# Nanobody mutations against a secreted protein from Alphaproteobacteria

Target, a secreted protein from Alphaproteobacteria: MKKYRLATVALMLGSIFMATAAEARPDLRQMSCQQAQNMVRQHGAVVFTTGQHTYSMFVSNRSYCDFNQELFVQYGPTRDHRKCPVAYECKEPLFPRGGFNRWN

Starting nanobody (numbered sequentially, as is the target): QVQLQESGGGLVQPGGSLRLSCAASGSSISGYKIGWYRQPPGKQREWVATISSGGYTRYADSVKGRFAISRDNAKNTVYLQMNDLKPEDTAVYYCNAINKKDISWGQGTQVTVSS

The predicted pose of the binder on its target:
């Protein structure tokens, strides 16, 4: 595309993205459950503040996990729900799965 | 917190090759999983490839056999070798670095595959 890159430049404003990444973590407790879910879907993975001294990473899909991890639903306290199913966390399963083993 | 900068993008003809670099600063990448994602024009960002902190690699089906991800922890850099490029590989390519506490993204590098 030779014409315009306005939308790409806007989406590639990594300096703006970098600037927002330099600010404090978004606070899950100050947003609605749907807002939190949308943010993870849009950004792919987000680290939210979940309490006064706590934070957690929430991911939208397995591409953000290590090869030996699976997705587990991860809840967090939002403004409108004490236990919002915001997105997922990456965890190693309790025991290895035969169909998707670690040597693959 | 690690800062990432992609480089190596450009214009290439179909069937050509490019090597992207994801250079990290501020922290070592040795404990990080590194991923490459791409955003085609007018589309959502999609996963391309991942390399674990231990060097295990995974690829999206659309790039298997054509792309290779590698890491050089001593140079604090991850590479994406892209071979046999196709017009559908045209996108802005982003790298990210993930550990248990943090995710960082680069600013992106444009890859355009056109005759």
């Amino acid at each position: 595309m030779k014409k315009y890159r306005l939308a790409t430049v806007a989406l590639m404003l990594g300096s703006i993205f970098m600037a927002t990444a330099a600010e404090a973590r978004p606070d899950l407790r100050q947003m609605s459950c749907q807002q939190a879910q949308n943010m993870v879907r849009q950004h792919g993975a987000v680290v939210f503040t979940t309490g006064q001294h706590t934070y957690s990473m929430f991911v939208s899909n397995r591409s953000y996990c290590d090869f030996n991890q699976e997705l587990f639903v991860q809840y967090g306290p939002t403004r409108d729900h004490r236990k919002c199913p915001v997105a997922y966390e990456c965890k190693e399963p309790l025991f290895p799965r035969g169909g998707f083993n670690r040597w693959n | 917190q690690v800062q990432l900068q992609e480089s190596g993008g450009g214009l290439v003809q179909p069937g050509g090759s490019l090597r992207l670099s994801c250079a990290a600063s501020g922290s070592s990448i040795s404990g990080y999983k590194i991923g490459w994602y791409r955003q085609p024009p007018g589309k959502q960002r999609e996963w391309v490839a991942t390399i674990s902190s231990g060097g295990y690699t995974r690829y999206a089906d659309s790039v298997k056999g054509r792309f290779a991800i590698s890491r050089d922890n001593a140079k604090n850099t991850v590479y994406l070798q892209m071979n046999d490029l196709k017009p559908e590989d045209t996108a802005v390519y982003y790298c990210n670095a993930i550990n248990k506490k943090d995710i960082s993204w680069g600013q992106g590098t444009q890859v355009t595959v056109s005759s």

All structures and outcomes here were computed, and none has been tested experimentally.

## Y56N

The first candidate carried Y56N in CDR2, and its predicted hold on the target was looser than that of the parent sequence, meaning the best design up to that point. The binder's Tyr56 had rested against Phe67 in a target loop, whereas asparagine found no steady partner. The pose shifted, and the binder's Arg45 lost its hydrogen bond to the backbone of target His43. A small amide probably could not replace the ring's flat packing surface, and the mutation was dropped.

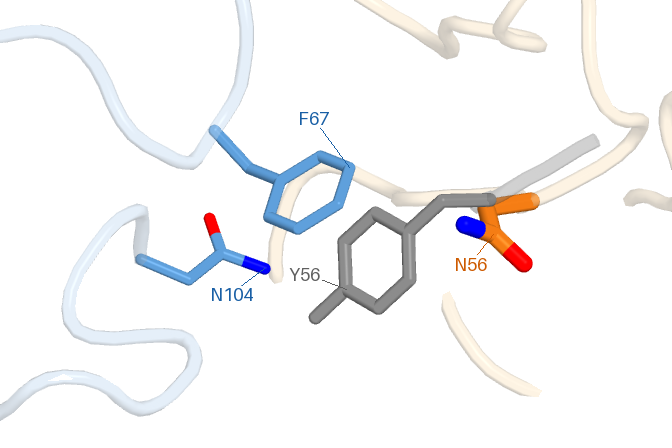
Y56N with target Phe67 and Asn104, showing the old side chain in gray, the new one in orange and target residues in blue. Dashes in these pictures mark polar contacts in a single prediction; the text follows the consensus of the predictions, so the two can differ.

## K101L

With K101L in CDR3, the binder matched the parent sequence in predicted binding. Lysine and leucine both lay against Tyr55 on a target strand, suggesting that the contact relied on hydrocarbon and owed little to the charge. Lys101 was retained.

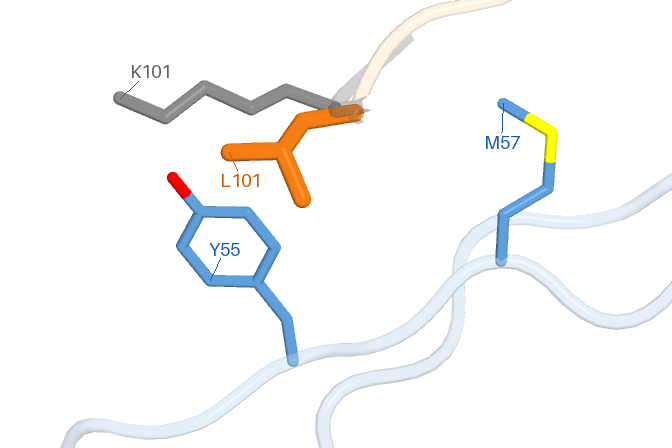
K101L with target Tyr55 and Met57.

## T50Q

For the T50Q candidate, altered in CDR2, predicted affinity rose. The binder's Thr50 had only grazed target Ser63, while the longer glutamine also brushed Cys65 and Phe67. Meanwhile, the binder's Lys33 lost its hydrogen bond to the backbone of target Tyr64. Extra reach may have helped, although such light contacts did not fully explain the gain. This candidate became the parent sequence.

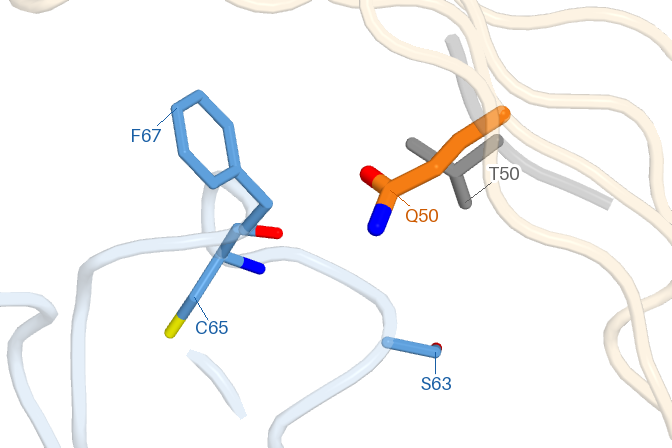
T50Q with target Ser63, Cys65 and Phe67.

## I103L

The CDR3 mutation I103L took computed affinity below that of the parent sequence. The binder's Ile103 had bridged Met57 on a target strand and Tyr64 on a target helix. Leucine kept Met57 but exchanged Tyr64 for Ala45. Since these side chains are isomers that differ in where they branch, shape probably mattered here as well as hydrophobicity. Isoleucine stayed.

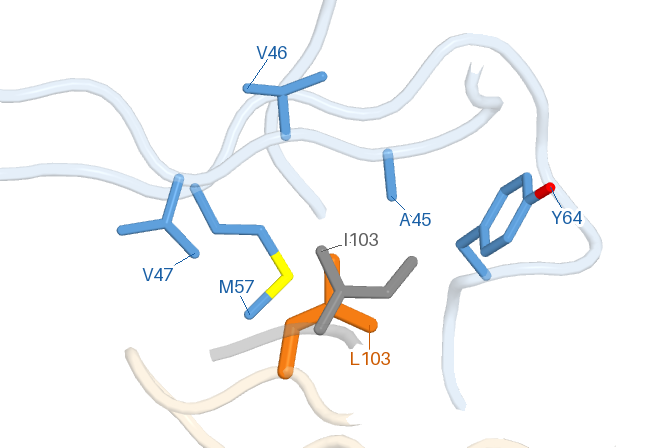
I103L with target Ala45, Val46, Val47, Met57 and Tyr64.

## N99G

N99G, also in CDR3, was expected to weaken the complex. Both residues made only glancing contact with target Met57. Elsewhere, the binder's Lys33 and Arg58 gained hydrogen bonds to the backbone of target Tyr64 and Cys65, respectively, but its Ile103 came away from Tyr64. Glycine may have loosened the loop, costing more in packing than the new bonds returned. It was not kept.

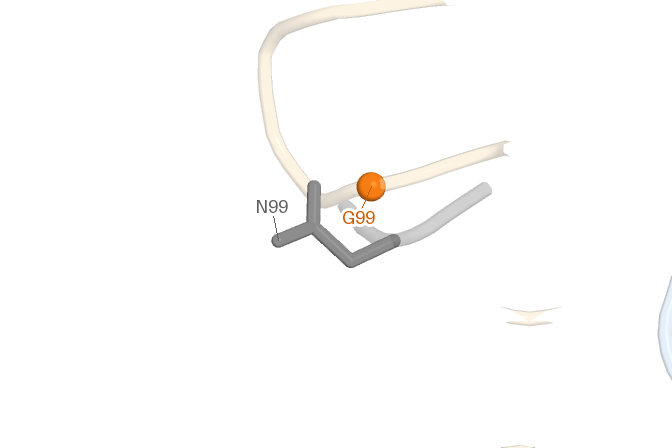
N99G, with no target residue near enough to be drawn.

## I103P

Introducing I103P made the predicted hold on the target much looser. The model could not place this candidate reliably, so there were no new contacts to interpret. Proline lacks the reach that let the binder's isoleucine span target Met57 and Tyr64, and it also restricts the backbone. Either could have contributed, and the parent sequence stood.

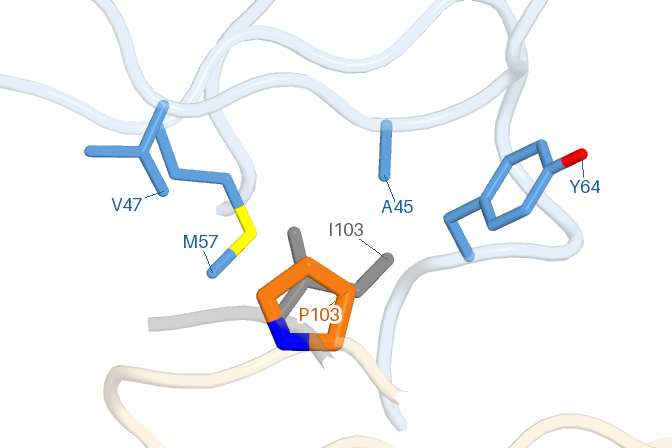
I103P with target Ala45, Val47, Met57 and Tyr64.

## I98Y

The candidate bearing I98Y in CDR3 fell far short of the parent sequence in predicted binding. Like its Ile103, the binder's Ile98 had leaned on target Met57 and Tyr64, but tyrosine left the binding mode uncertain. Its ring may have carried the polar hydroxyl into a spot that could not accommodate it. The mutation was discarded.

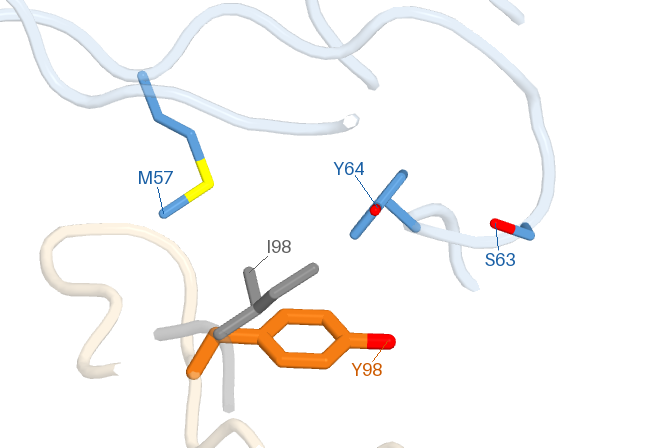
I98Y with target Met57, Ser63 and Tyr64.

## S52Y

For S52Y in CDR2, modelled affinity dropped sharply. The binder's small Ser52 had sat against target Phe67, and with tyrosine no dependable pose emerged. An aromatic ring can pair well with phenylalanine, but there was probably too little room for one here. Serine remained.

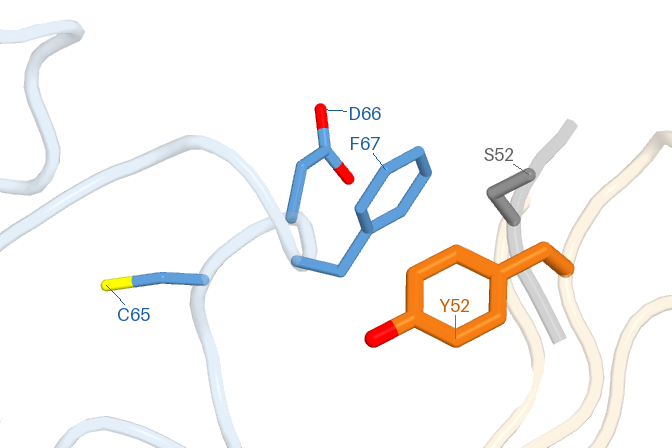
S52Y with target Cys65, Asp66 and Phe67.

## K33T

K33T in CDR1 lifted predicted affinity above that of the parent sequence. The binder's Lys33 had lain across target Tyr64, Cys65 and Asp66 without forming a salt bridge to the aspartate. Threonine hydrogen-bonded to Asp66, and the binder's Arg58 gained hydrogen bonds to the backbone of target Arg62 and Cys65. A short hydroxyl side chain apparently suited the aspartate better than a long, flexible cation, and may have let neighboring residues settle. The parent sequence now carried both T50Q and K33T.

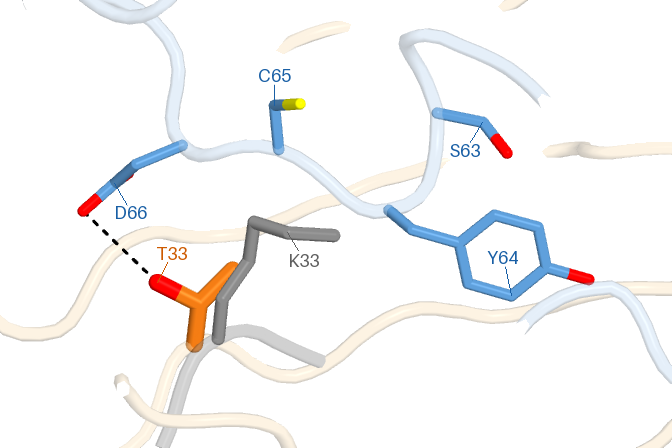
K33T with target Ser63, Tyr64, Cys65 and Asp66.

## R58L

R58L in CDR2 was expected to weaken the complex greatly. The binder's Arg58 had packed against target Phe67 and hydrogen-bonded to the backbone of Arg62 and Cys65. Leucine preserved only the packing. It also removed a positive charge from beside target Arg62, but the lost hydrogen bonds seemingly far outweighed any relief from repulsion. Arginine was retained.

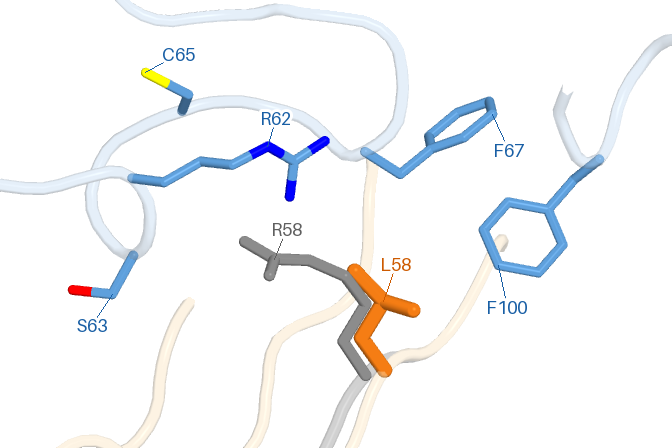
R58L with target Arg62, Ser63, Cys65, Phe67 and Phe100.

## N99A

With N99A, the predicted hold was neither tighter nor looser. Alanine, like asparagine, just skimmed target Met57. The binder's Lys101 gained a hydrogen bond to the backbone of target Tyr55, while its Ile98 lost contact with Met57. Taken with the earlier glycine result, this suggested that the amide was dispensable but added backbone freedom was costly. The parent sequence was unchanged.

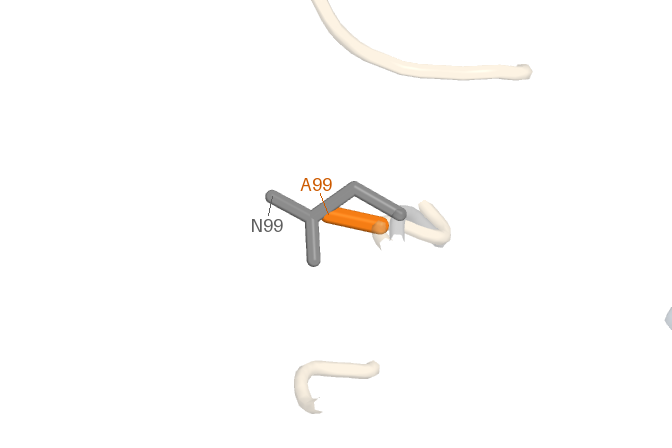
N99A, with no target residue within drawing range.

## I103Q

The I103Q candidate badly underperformed the parent sequence in computed binding and had no trustworthy pose. Glutamine offered a polar amide where the binder's isoleucine had covered target Met57 and Tyr64. Together with leucine and proline, it pointed to a site selective for both nonpolar character and shape. It was set aside.

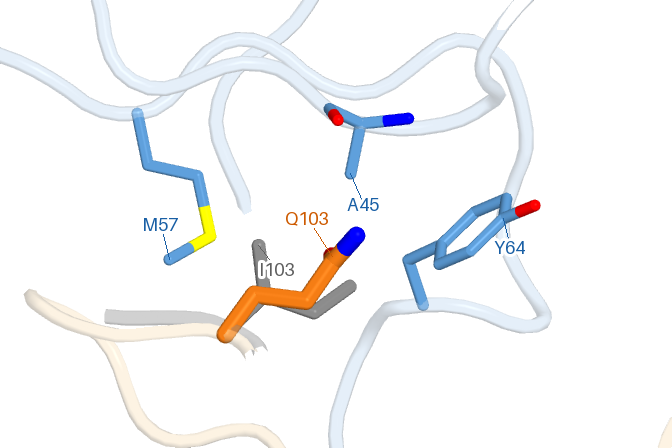
I103Q laid onto the earlier design's pose, with target Ala45, Met57 and Tyr64.

## R58F

For R58F, predicted affinity fell steeply, and the model found no convincing arrangement of the complex. Phenylalanine might in principle have stacked on target Phe67, but it had no side-chain donor to replace the binder arginine's hydrogen bonds to the target backbone. That deficit, shared with leucine, was the likely cause. Arg58 stayed in the binder.

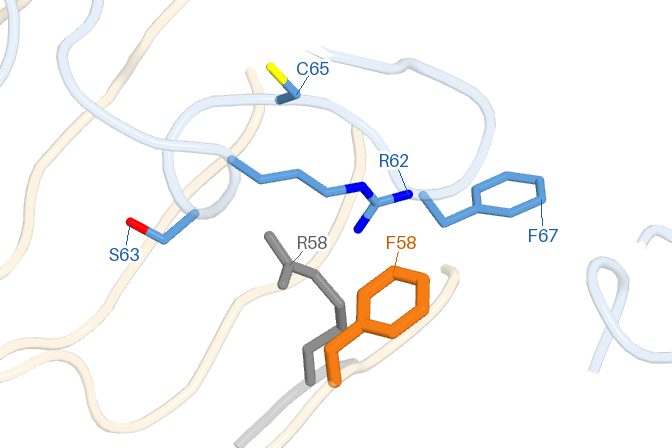
R58F with target Arg62, Ser63, Cys65 and Phe67.

## D102R

D102R in CDR3 left modelled affinity about level with that of the parent sequence. The binder's Asp102 had lightly touched target Val47 and Met57, and arginine brushed only Met57. Tolerance of a full charge reversal suggested that this side chain contributed little to the interface. The mutation was not carried forward.

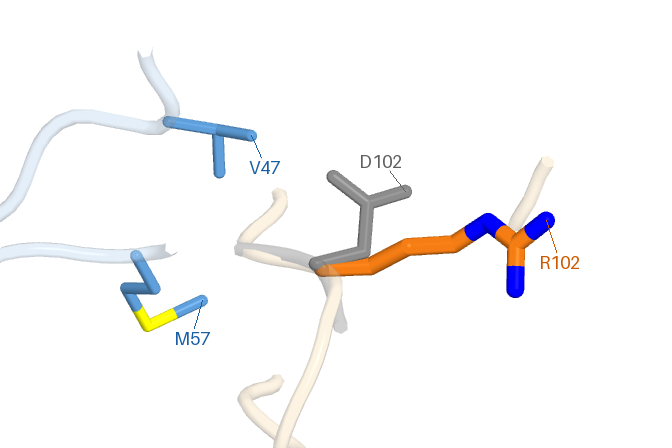
D102R with target Val47 and Met57.

## I98F

I98F was expected to leave the strength of the complex essentially unchanged. Phenylalanine kept the isoleucine's contact with target Tyr64 and traded Met57 for Cys65. An aromatic ring could therefore fit, which implicated the extra hydroxyl in the earlier tyrosine result. With no gain, the binder kept Ile98.

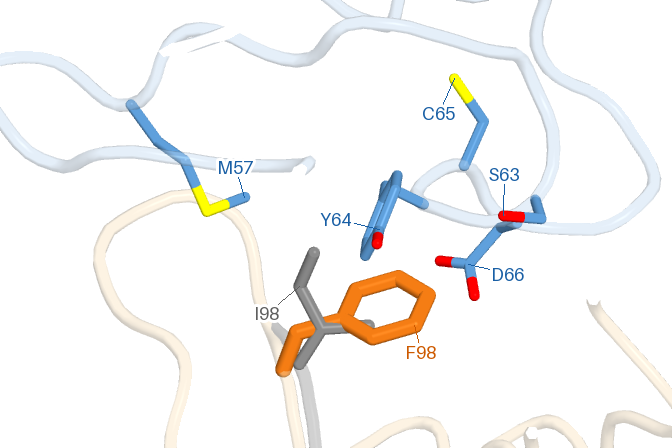
I98F with target Met57, Ser63, Tyr64, Cys65 and Asp66.

## D102P

After D102P, the predicted hold was far looser, and no pose could be assigned with confidence. The binder aspartate's faint contacts with target Val47 and Met57 could hardly explain this, especially as arginine had been tolerated. More likely, proline's constrained backbone distorted CDR3 right beside the binder's Ile103. It was dropped.

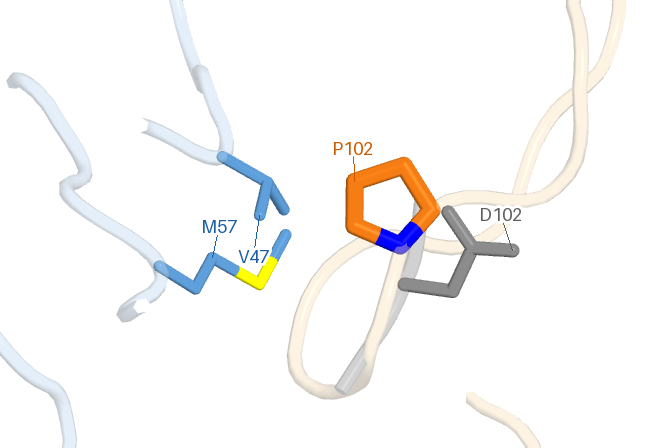
D102P with target Val47 and Met57.

## Y56F

Carrying Y56F, the binder was on a par with the parent sequence in predicted binding. Phenylalanine rested on target Phe67 just as tyrosine had. Set against the asparagine result, this suggested that the ring did the work and the hydroxyl added little. Tyr56 remained in the binder.

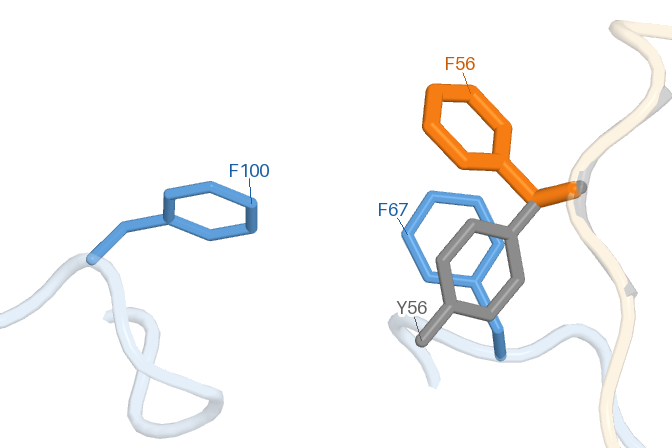
Y56F with target Phe67 and Phe100.

## Q50T

For the reversion Q50T, computed affinity fell. In the parent sequence, which by now included Thr33, the binder's Gln50 hydrogen-bonded to the backbone of target Ser63 and Cys65. Threonine merely grazed Ser63, and the binder's Ser52 and Arg58 both lost their packing against target Phe67. Glutamine thus appeared to reach backbone groups that threonine could not, while helping to seat the rest of CDR2. It was kept.

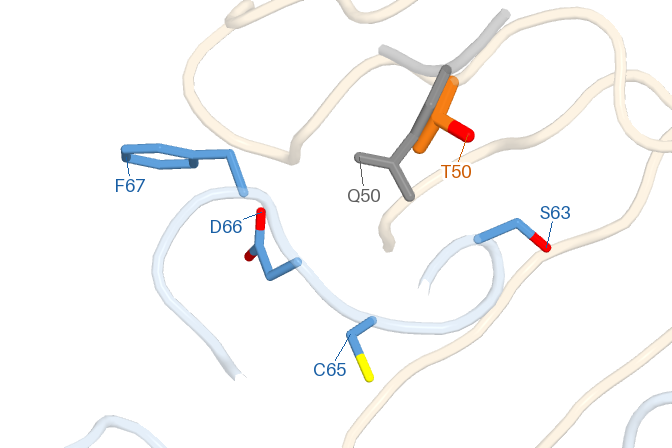
Q50T with target Ser63, Cys65, Asp66 and Phe67.

## R58W

R58W sent predicted affinity far below that of the parent sequence, and the pose was again unresolved. Tryptophan has a hydrogen-bond donor, but on a bulky, rigid ring that probably could not reproduce arginine's reach to the backbone of target Arg62 and Cys65. Like leucine and phenylalanine, it was not adopted.

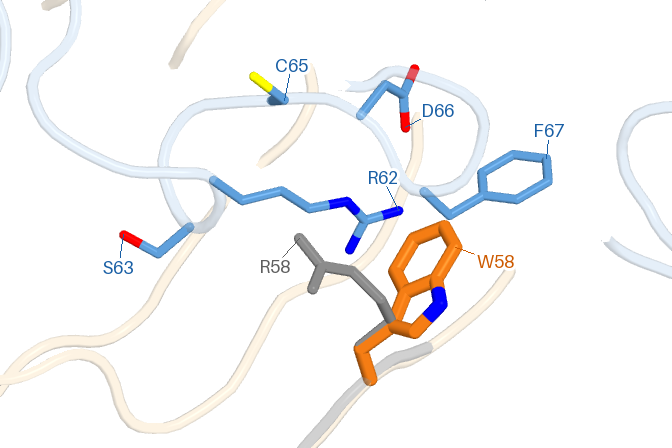
R58W laid onto the earlier design's pose, with target Arg62, Ser63, Cys65, Asp66 and Phe67.

## The design with K33T and T50Q

The best design overall combined K33T and T50Q. It was predicted to bind far better than the starting nanobody, although its modelled interface was only moderately confident.

Final sequence: QVQLQESGGGLVQPGGSLRLSCAASGSSISGYTIGWYRQPPGKQREWVAQISSGGYTRYADSVKGRFAISRDNAKNTVYLQMNDLKPEDTAVYYCNAINKKDISWGQGTQVTVSS

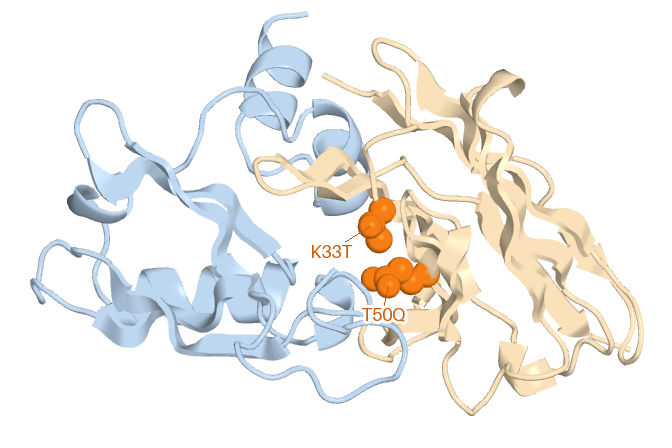
The whole final complex, with the target in pale blue, the binder in pale orange and the side chains that differed from the start as orange spheres.

## What this target wants from a binder

The predictions favored well-placed hydrogen bonds along the target's Arg62 to Asp66 stretch. On the binder, that meant a short hydroxyl side chain at 33 for Asp66, glutamine at 50 for the backbone of Ser63 and Cys65, and arginine at 58 for the backbone of Arg62 and Cys65, despite the like charge nearby.

They also favored fitted nonpolar packing. Target Phe67 was best served by an aromatic ring at binder position 56 and a small residue at 52. The patch around target Met57 and Tyr64 called for isoleucine at binder position 103 and isoleucine or phenylalanine at 98. The binder's framework supplied further contacts that were never varied: Tyr37 with target Ser63 and Tyr64, Arg45 with His43, Trp47 with Ser63, and Trp105 with Tyr64.

Binder positions 99, 101 and 102 each accepted a different side chain, without predicted gain. The predictions argued against glycine at 99, proline at 102 or 103, leucine or glutamine at 103, tyrosine at 52 or 98, asparagine at 56, and trading the hydrogen bonds of the binder's Arg58 for hydrophobic bulk.